The target was the SpoIIAA-like protein from Ohtaekwangia.

Target sequence: MIDFIRDYVKIIHNAQAACLEVTFKGFVSYDELVEAVEYEIKLIQHYKLKKCLINLRDMRVYPEGGEEYIKAVWFPGVIKSGIRATAFIVPDDLFGKMSMQEAHSYTLESEVMNYDHFNDQDTAMKWLESVTMAMSSSI

Starting nanobody, numbered sequentially rather than by an antibody scheme: QVQLVESGGGLVQAGGSLRLSCAASGFTLSTYSSYWYRQAPGKEREWVAAIIWLVDLIEYADSVKGRFTISRDNAKNTVYLQMNSLKPEDTAVYYCYVISDGTYWGQGTQVTVSA

Structure prediction before any mutation:
């Protein structure tokens, strides 16, 4: 299955890290968000991935209603697809960081998937490796 | 060729019901995610309801939860939106949208809810 490259998003299978990498850029419309999420689920299912890295640093804001879509569709969708760990890379500024943390306030099945927010990709990727290694070691 | 045809729109009084249909030809809906969107005049399109086929997930926008029901009849290759307890703010053009290897939109059907 091929990577998904658009002006607003790159969705890449990182085979070495066994990770889905998603990078949003600029203003993303509602239709574009839906298109991206659908392709993420396809790649996760195809490669049987358990971890995501979602880079939102250069995304300005979710479209109106996009936070609702992420909570209602993305979170349960990727969990049902097999994802158990997600690292979000968020803007450095206080308002951007708080906005993304609020958009990702998902509580119903949080014990099924570990997720957290980071300022840079290296820290996020190290966290993904550590949390998935601990999951593999579980009884 | 792929084609989506919406039907079932119209004028209804507040509190009434409508059932929208989206008939697909040229592909099989059971291997596609199906969405209902709507667009009111002067507003952006917004998501209303979804069936995500890969994970058998059905979800709704908060504004329609408990009032609208999305369903699919695979034998008829058709997606439905049952709309109950309609309100004037539900007035919009309703679009069927399906996605898998490609993306397809219907032409839309007008729903008008009068007070």
């Amino acid at each position: 299955m091929i990577d998904f490259i658009r002006d607003y998003v790159k969705i890449i299978h990182n085979a070495q890290a066994a990770c889905l990498e998603v990078t949003f850029k600029g203003f993303v419309s509602y239709d574009e968000l839906v298109e991206a999420v659908e392709y993420e689920i396809k790649l996760i299912q195809h490669y049987k991935l358990k971890k995501c890295l979602i880079n939102l640093r250069d995304m300005r804001v979710y479209p109106e209603g996009g936070e609702e879509y992420i909570k209602a569709v993305w979170f349960p969708g990727v969990i049902k697809s097999g994802i158990r760990a997600t690292a979000f890379i968020v803007p450095d500024d206080l308002f951007g960081k708080m906005s993304m943390q609020e958009a990702h306030s998902y509580t119903l099945e949080s014990e099924v998937m570990n997720y957290d927010h980071f300022n840079d990709q290296d820290t996020a990727m190290k966290w993904l490796e550590s949390v998935t290694m601990a999951m593999s070691s579980s009884i | 060729q792929v084609q989506l045809v919406e039907s079932g729109g119209g004028l209804v009084q507040a509190g009434g019901s409508l059932r929208l249909s989206c008939a697909a030809s040229g592909f099989t809906l059971s291997t596609y995610s199906s969405y209902w969107y709507r667009q009111a005049p002067g507003k952006e399109r917004e998501w209303v309801a979804a069936i995500i086929w890969l994970v058998d997930l059905i979800e709704y926008a908060d504004s329609v939860k408990g009032r609208f029901t999305i369903s699919r009849d695979n034998a008829k290759n058709t997606v439905y939106l049952q709309m109950n307890s309609l309100k004037p703010e539900d007035t919009a053009v309703y679009y069927c949208y399906v996605i898998s290897d490609g993306t397809y939109w219907g032409q839309g059907t007008q729903v008008t809810v009068s007070a």

All structures and binding outcomes here were computed, and none came from an assay.

## Round 1: p.Thr103Arg

In the binder's CDR3, p.Thr103Arg put a long cation where threonine had grazed target Glu35. With it in place, the target was predicted to be engaged less well than by the starting design, which remained the current lead. No reliable pose emerged to explain why a seemingly complementary charge did not help.

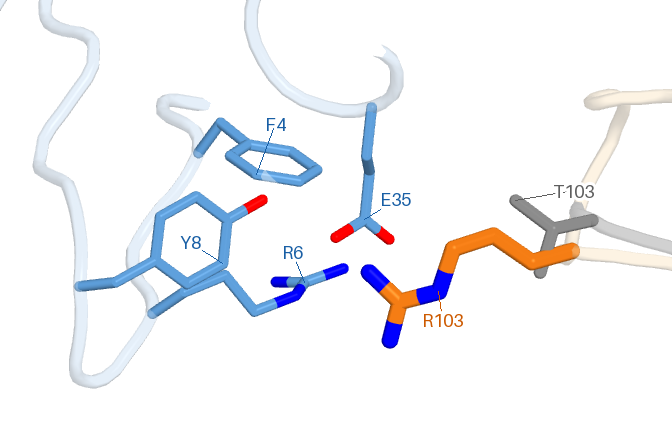
The p.Thr103Arg variant laid onto the earlier pose near target Glu35, with the old side chain gray, the new one orange and target residues blue. Here and below, any dashes link polar atoms that lie close in one sampled model; some don't hold up in repeat predictions, and the text doesn't count them.

## Round 2: p.Leu57Val

This replacement shortened a CDR2 leucine that rested on target Val73 and Pro76. The model indicated a weaker interface. The new contacts were uncertain, but valine may have been too short for this hydrophobic patch.

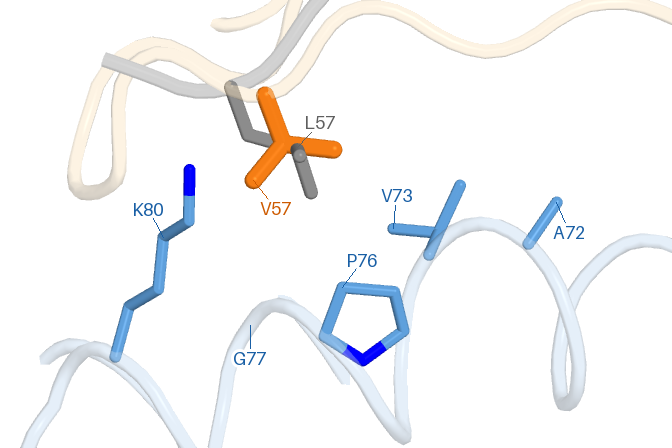
Close-up of p.Leu57Val with target Val73, Pro76 and Lys80.

## Round 3: p.Ser33Arg, p.Tyr35Gln, p.Leu54Pro

In CDR1, Ser33 hydrogen-bonded to target Glu38, while Tyr35 lay against target Val34, Glu38 and Tyr69 and hydrogen-bonded to Glu38 and Tyr69. CDR2 Leu54 touched target Ile41 and Lys42, with a backbone hydrogen bond to Gln45. Upon their replacement, the complex was predicted to form less readily. It had no dependable pose, and no single change could be blamed.

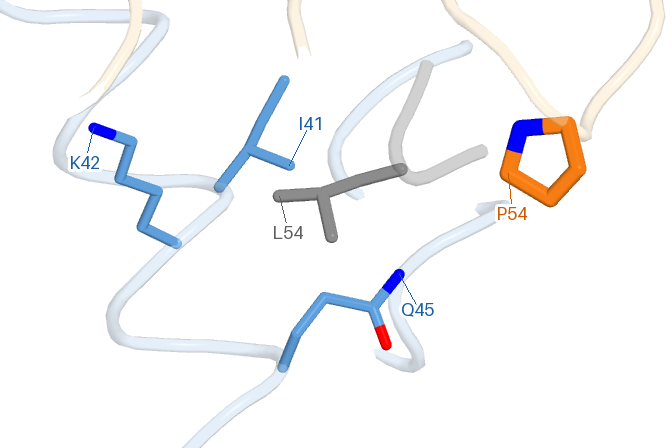
The p.Leu54Pro replacement on the earlier pose, with target Ile41, Lys42 and Gln45.

## Round 4: p.Leu54Tyr, p.Leu57Ile, p.Tyr97Gly

These replacements altered the CDR2 leucines lying on target Ile41 and Lys42 and on Val73 and Pro76, and removed a CDR3 ring that brushed target Val34 and Glu35. Carrying them, the binder was impaired in predicted binding. Its placement was unresolved, and altered CDR2 packing could not be separated from loss of the ring.

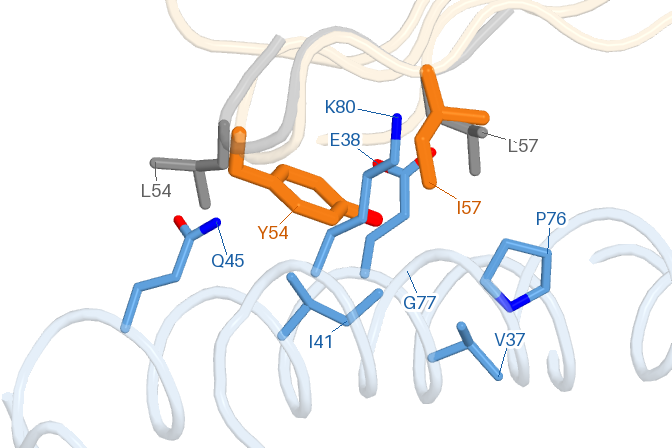
Close-up of p.Leu54Tyr and p.Leu57Ile with target Ile41, Gln45, Pro76 and Lys80.

## Round 5: p.Ser100Trp

CDR3 Ser100, which made a backbone hydrogen bond to target Lys42, became a bulky tryptophan. The calculation suggested poorer binding. No trustworthy structure resulted, though the loop may have lacked room for an indole ring.

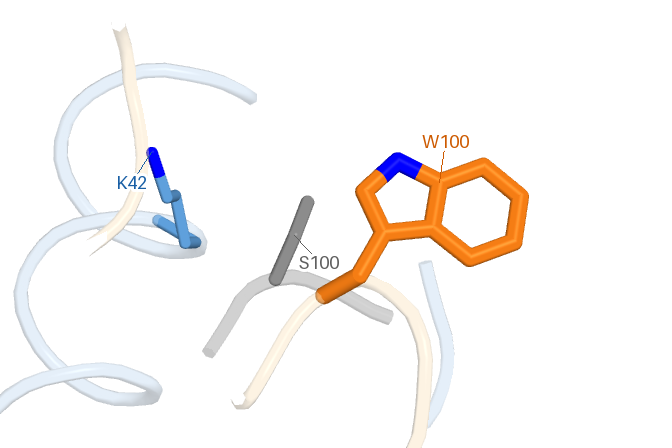
Close-up of p.Ser100Trp with target Lys42.

## Round 6: p.Asp56Glu

This replacement lengthened CDR2 Asp56, which had a backbone hydrogen bond to target Lys80, while keeping its charge. Per the model, binding moved downward. The variant could not be placed with confidence, and the old backbone contact did not explain the loss.

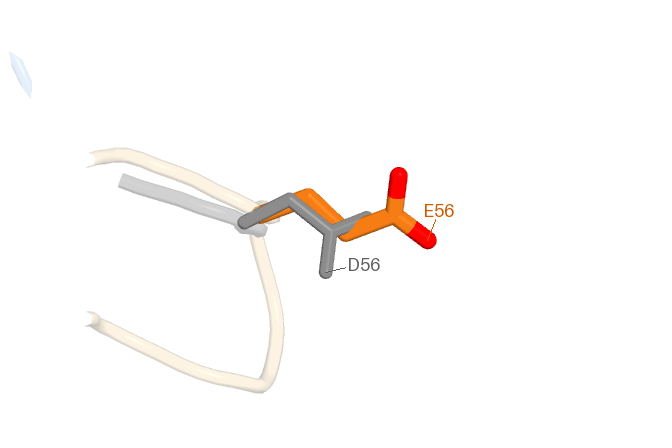
Close-up of p.Asp56Glu, with no target residue near enough to draw.

## Round 7: p.Ser100Gly

Here CDR3 Ser100, with its backbone bond to target Lys42, lost its side chain. With p.Ser100Gly in place, the modelled target was engaged better, and this variant became the current lead. Gly100 only skimmed target Lys42, so direct contacts did not explain the gain. Glycine's flexibility perhaps relaxed a cramped loop, which would also fit the tryptophan result.

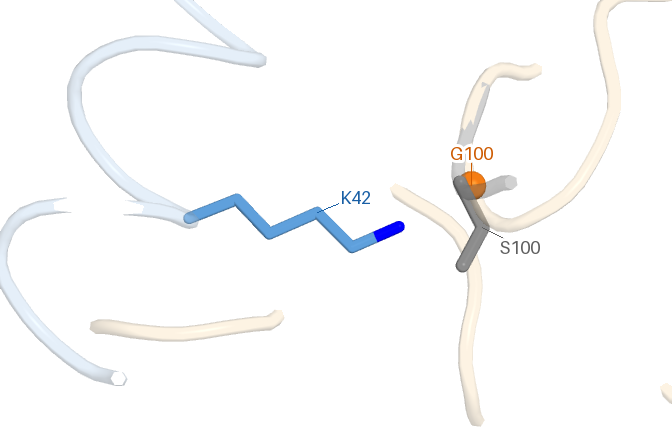
Close-up of p.Ser100Gly with target Lys42.

## Round 8: p.Val55Gln

CDR2 Val55 sat against target Lys80 and Ser81, with a backbone hydrogen bond to Lys80. The model said that glutamine here greatly weakened the interface. No firm pose was found; a longer, polar side chain probably fitted poorly where compact valine had nestled.

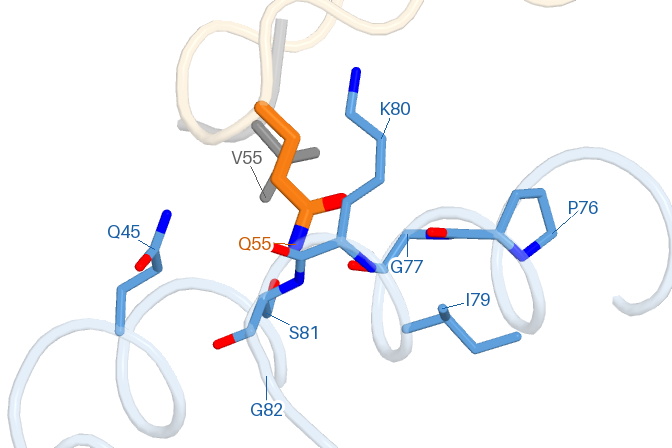
The p.Val55Gln variant on the earlier pose, with target Gly77, Lys80 and Ser81.

## Round 9: p.Leu57Gly

In the current lead, CDR2 Leu57 leaned on target Pro76. Upon p.Leu57Gly, the complex was expected to form far less readily. Its geometry was undetermined, but the losses with both valine and glycine suggested a need for leucine's nonpolar reach.

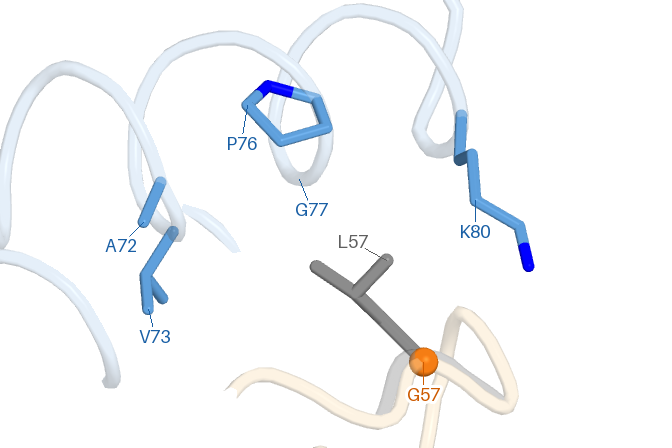
The p.Leu57Gly variant on the earlier pose, with target Val73, Pro76 and Lys80.

## Round 10: p.Leu54Arg

Arginine replaced CDR2 Leu54, which contacted target Ile41, Lys42 and Gln45. Carrying p.Leu54Arg, the binder was severely impaired in computed binding. New contacts could not be assigned, but a positive charge plausibly suited neither the target's hydrophobic Ile41 nor its like-charged Lys42.

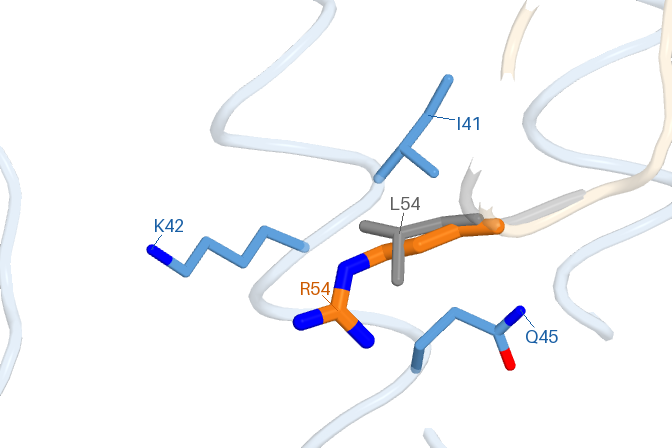
The p.Leu54Arg variant on the earlier pose, with target Ile41, Lys42 and Gln45.

## Round 11: p.Tyr35Ile, p.Asp56Asn, p.Asp101Tyr

CDR1 Tyr35 hydrogen-bonded to target Glu38 and Tyr69, CDR2 Asp56 had its backbone bond to target Lys80, and CDR3 Asp101 by now only grazed target Lys42. Evaluating the replacements together suggested much poorer predicted binding. No reliable pose emerged. Isoleucine could not supply tyrosine's hydrogen bonds, but its share of the loss was not isolated.

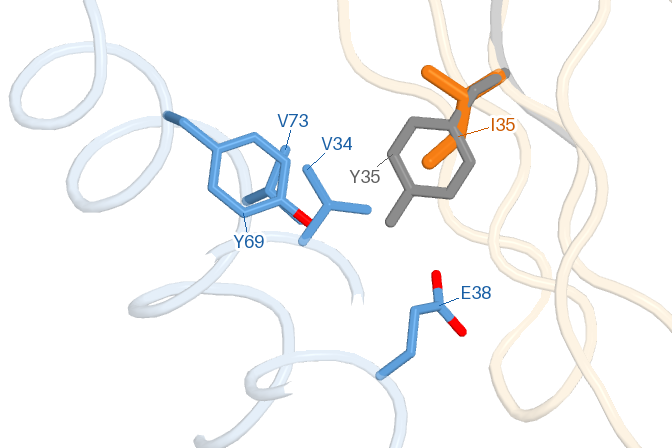
The p.Tyr35Ile replacement on the earlier pose, with target Val34, Glu38 and Tyr69.

## Round 12: p.Thr103Lys

CDR3 Thr103 had no lasting target contact in the current lead. Per the model, binding after p.Thr103Lys moved upward, and the replacement was kept alongside p.Ser100Gly. Lys103 lay against target Glu35 and formed a salt bridge with it, while framework Asp62 stopped packing against target Glu68. The ion pair likely helped. Arginine had done worse here, although with Ser100 still present, so side-chain shape or loop context probably mattered too.

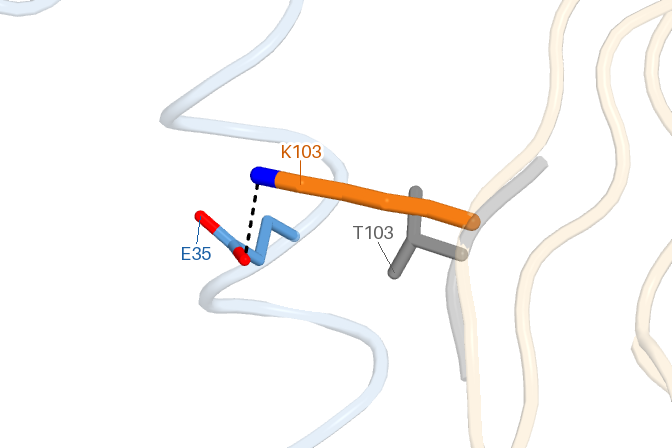
Close-up of p.Thr103Lys with target Glu35.

## Round 13: p.Leu54Gly, p.Val55Gly, p.Lys103Gly

Glycines replaced the CDR2 residues resting on target Ile41, Lys42, Lys80 and Ser81, and the CDR3 lysine paired with target Glu35. With these in place, the target was predicted to be engaged far less well. The pose was uncertain; lost packing, lost charge pairing and looser loops could each have contributed.

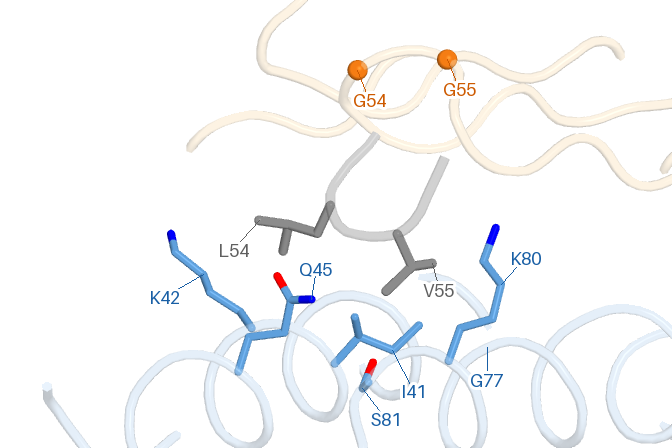
The p.Leu54Gly and p.Val55Gly replacements on the earlier pose, with target Ile41, Lys42, Lys80 and Ser81.

## Round 14: p.Leu54Pro

Proline, this time alone, replaced the CDR2 leucine contacting target Ile41, Lys42 and Gln45. The model indicated a much weaker interface. It offered no dependable structure, but proline's restricted backbone may have been incompatible with the surrounding loop sequence.

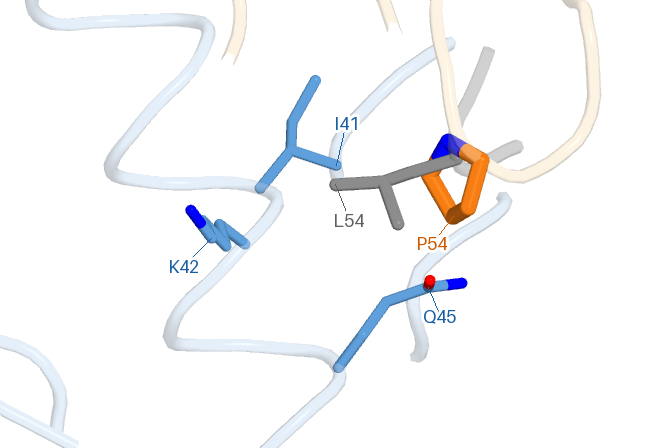
The p.Leu54Pro variant on the earlier pose, with target Ile41, Lys42 and Gln45.

## Round 15: p.Thr31Asp

CDR1 Thr31 made no persistent contact with the target. Upon p.Thr31Asp, the complex was predicted to form about as readily, and the current lead stood. Aspartate found no steady partner either, which probably explained the indifference.

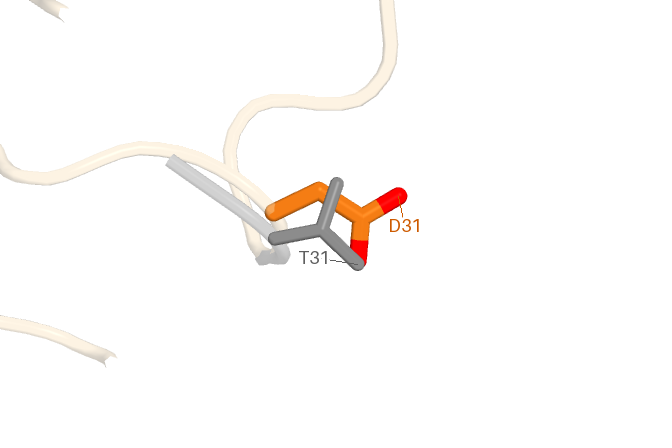
Close-up of p.Thr31Asp, with no target residue near enough to draw.

## Round 16: p.Thr31Asp, p.Trp53Leu, p.Leu54Pro

Neither CDR1 Thr31 nor CDR2 Trp53 touched the target consistently, whereas Leu54 contacted target Ile41, Lys42 and Gln45. Carrying all three replacements, the binder was greatly improved in predicted binding and became the current lead.

Asp31 stayed free, Leu53 lightly touched target Glu38 and Ile41, and Pro54 settled against target Lys42 and Gln45 without the former backbone bond. Binder Val55 gained contact with target Ile41, while framework Trp47 lost contact with target Tyr30. Since proline alone had been harmful and aspartate alone neutral, the smaller residue at 53 may have let the loop accommodate proline. However, p.Trp53Leu was never tried alone, so the credit belonged to the combination.

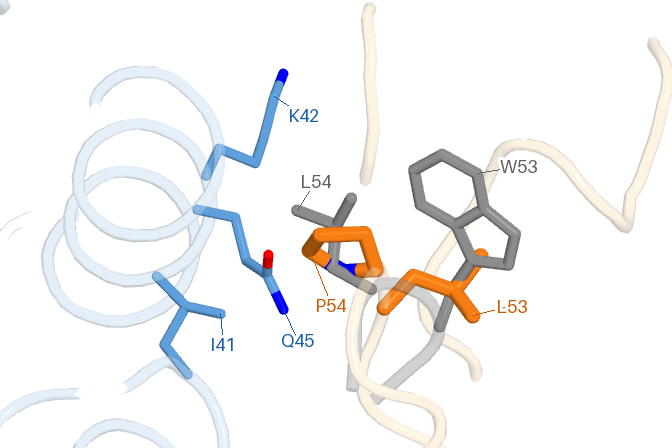
Close-up of p.Trp53Leu and p.Leu54Pro with target Ile41, Lys42 and Gln45.

## Round 17: p.Ile99Phe

CDR3 Ile99 rested on target Glu35 and Glu38. The calculation for p.Ile99Phe suggested essentially unchanged binding, so isoleucine was retained. Phe99 touched the same residues, and binder Leu57 regained target Val73. Either hydrophobic side chain apparently could cover the glutamates' nonpolar stems.

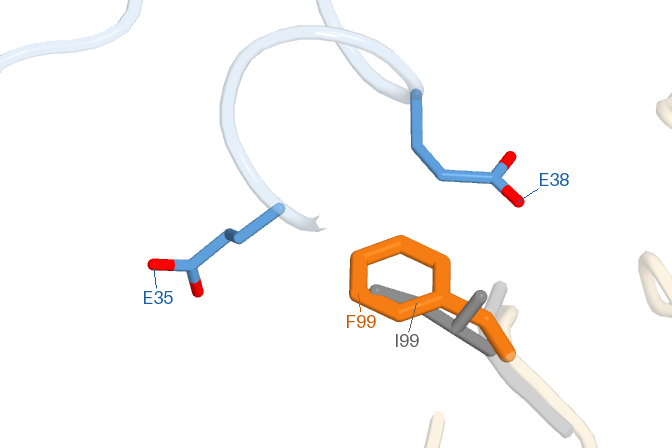
Close-up of p.Ile99Phe with target Glu35 and Glu38.

## Round 18: p.Tyr35Arg

CDR1 Tyr35 packed against target Val34, Glu38 and Tyr69, with hydrogen bonds to Glu38 and Tyr69. Per the model, binding after p.Tyr35Arg moved sharply downward. No clear pose remained, but a charge complementary to target Glu38 seemingly could not replace the ring and its hydroxyl.

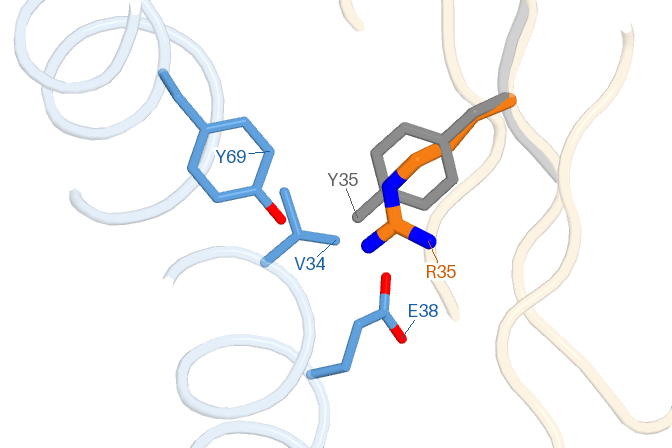
The p.Tyr35Arg variant on the earlier pose, with target Val34, Glu38 and Tyr69.

## What the predictions favored

The best design came from round 16 and carried p.Thr31Asp, p.Trp53Leu, p.Leu54Pro, p.Ser100Gly and p.Thr103Lys. Its interface was confidently modelled, and its predicted binding far exceeded that of the start.

Final sequence: QVQLVESGGGLVQAGGSLRLSCAASGFTLSDYSSYWYRQAPGKEREWVAAIILPVDLIEYADSVKGRFTISRDNAKNTVYLQMNSLKPEDTAVYYCYVIGDGKYWGQGTQVTVSA

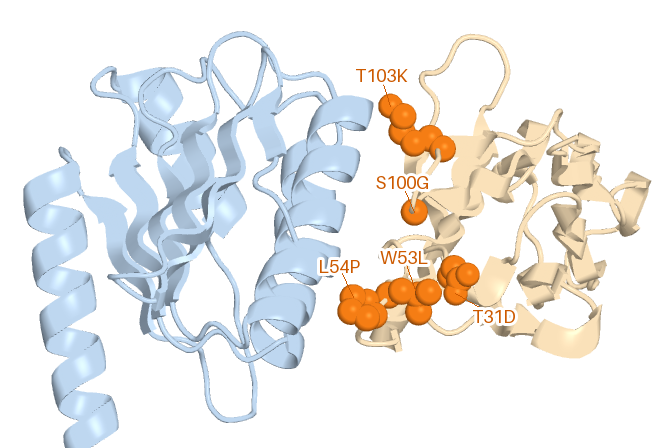
The whole final complex, with the target pale blue, the binder pale orange and side chains that differ from the start as orange spheres.

The predictions favored a binder that met the target's acidic helical surface with Ser33 and Tyr35 hydrogen-bonded to target Glu38, a hydrophobic residue at 99, and Lys103 paired with target Glu35. Glycine was preferred at binder position 100.

In CDR2 they favored nonpolar side chains: compact Val55 against target Ile41, Lys80 and Ser81, and Leu57 reaching target Pro76. Pro54 was favored only in the combination that included Leu53, and aspartate was preferred to glutamate at 56. The unvaried framework also contributed, with Tyr37 on target Tyr30, Arg45 paired with target Asp31, and Trp47 on target Glu68, Ala72 and Val73.

The predictions disfavored arginine at binder positions 35, 54 and 103, glutamine at 55, shorter side chains at 57 and tryptophan at 100. As proline at 54 illustrated, such preferences could depend on the neighboring sequence.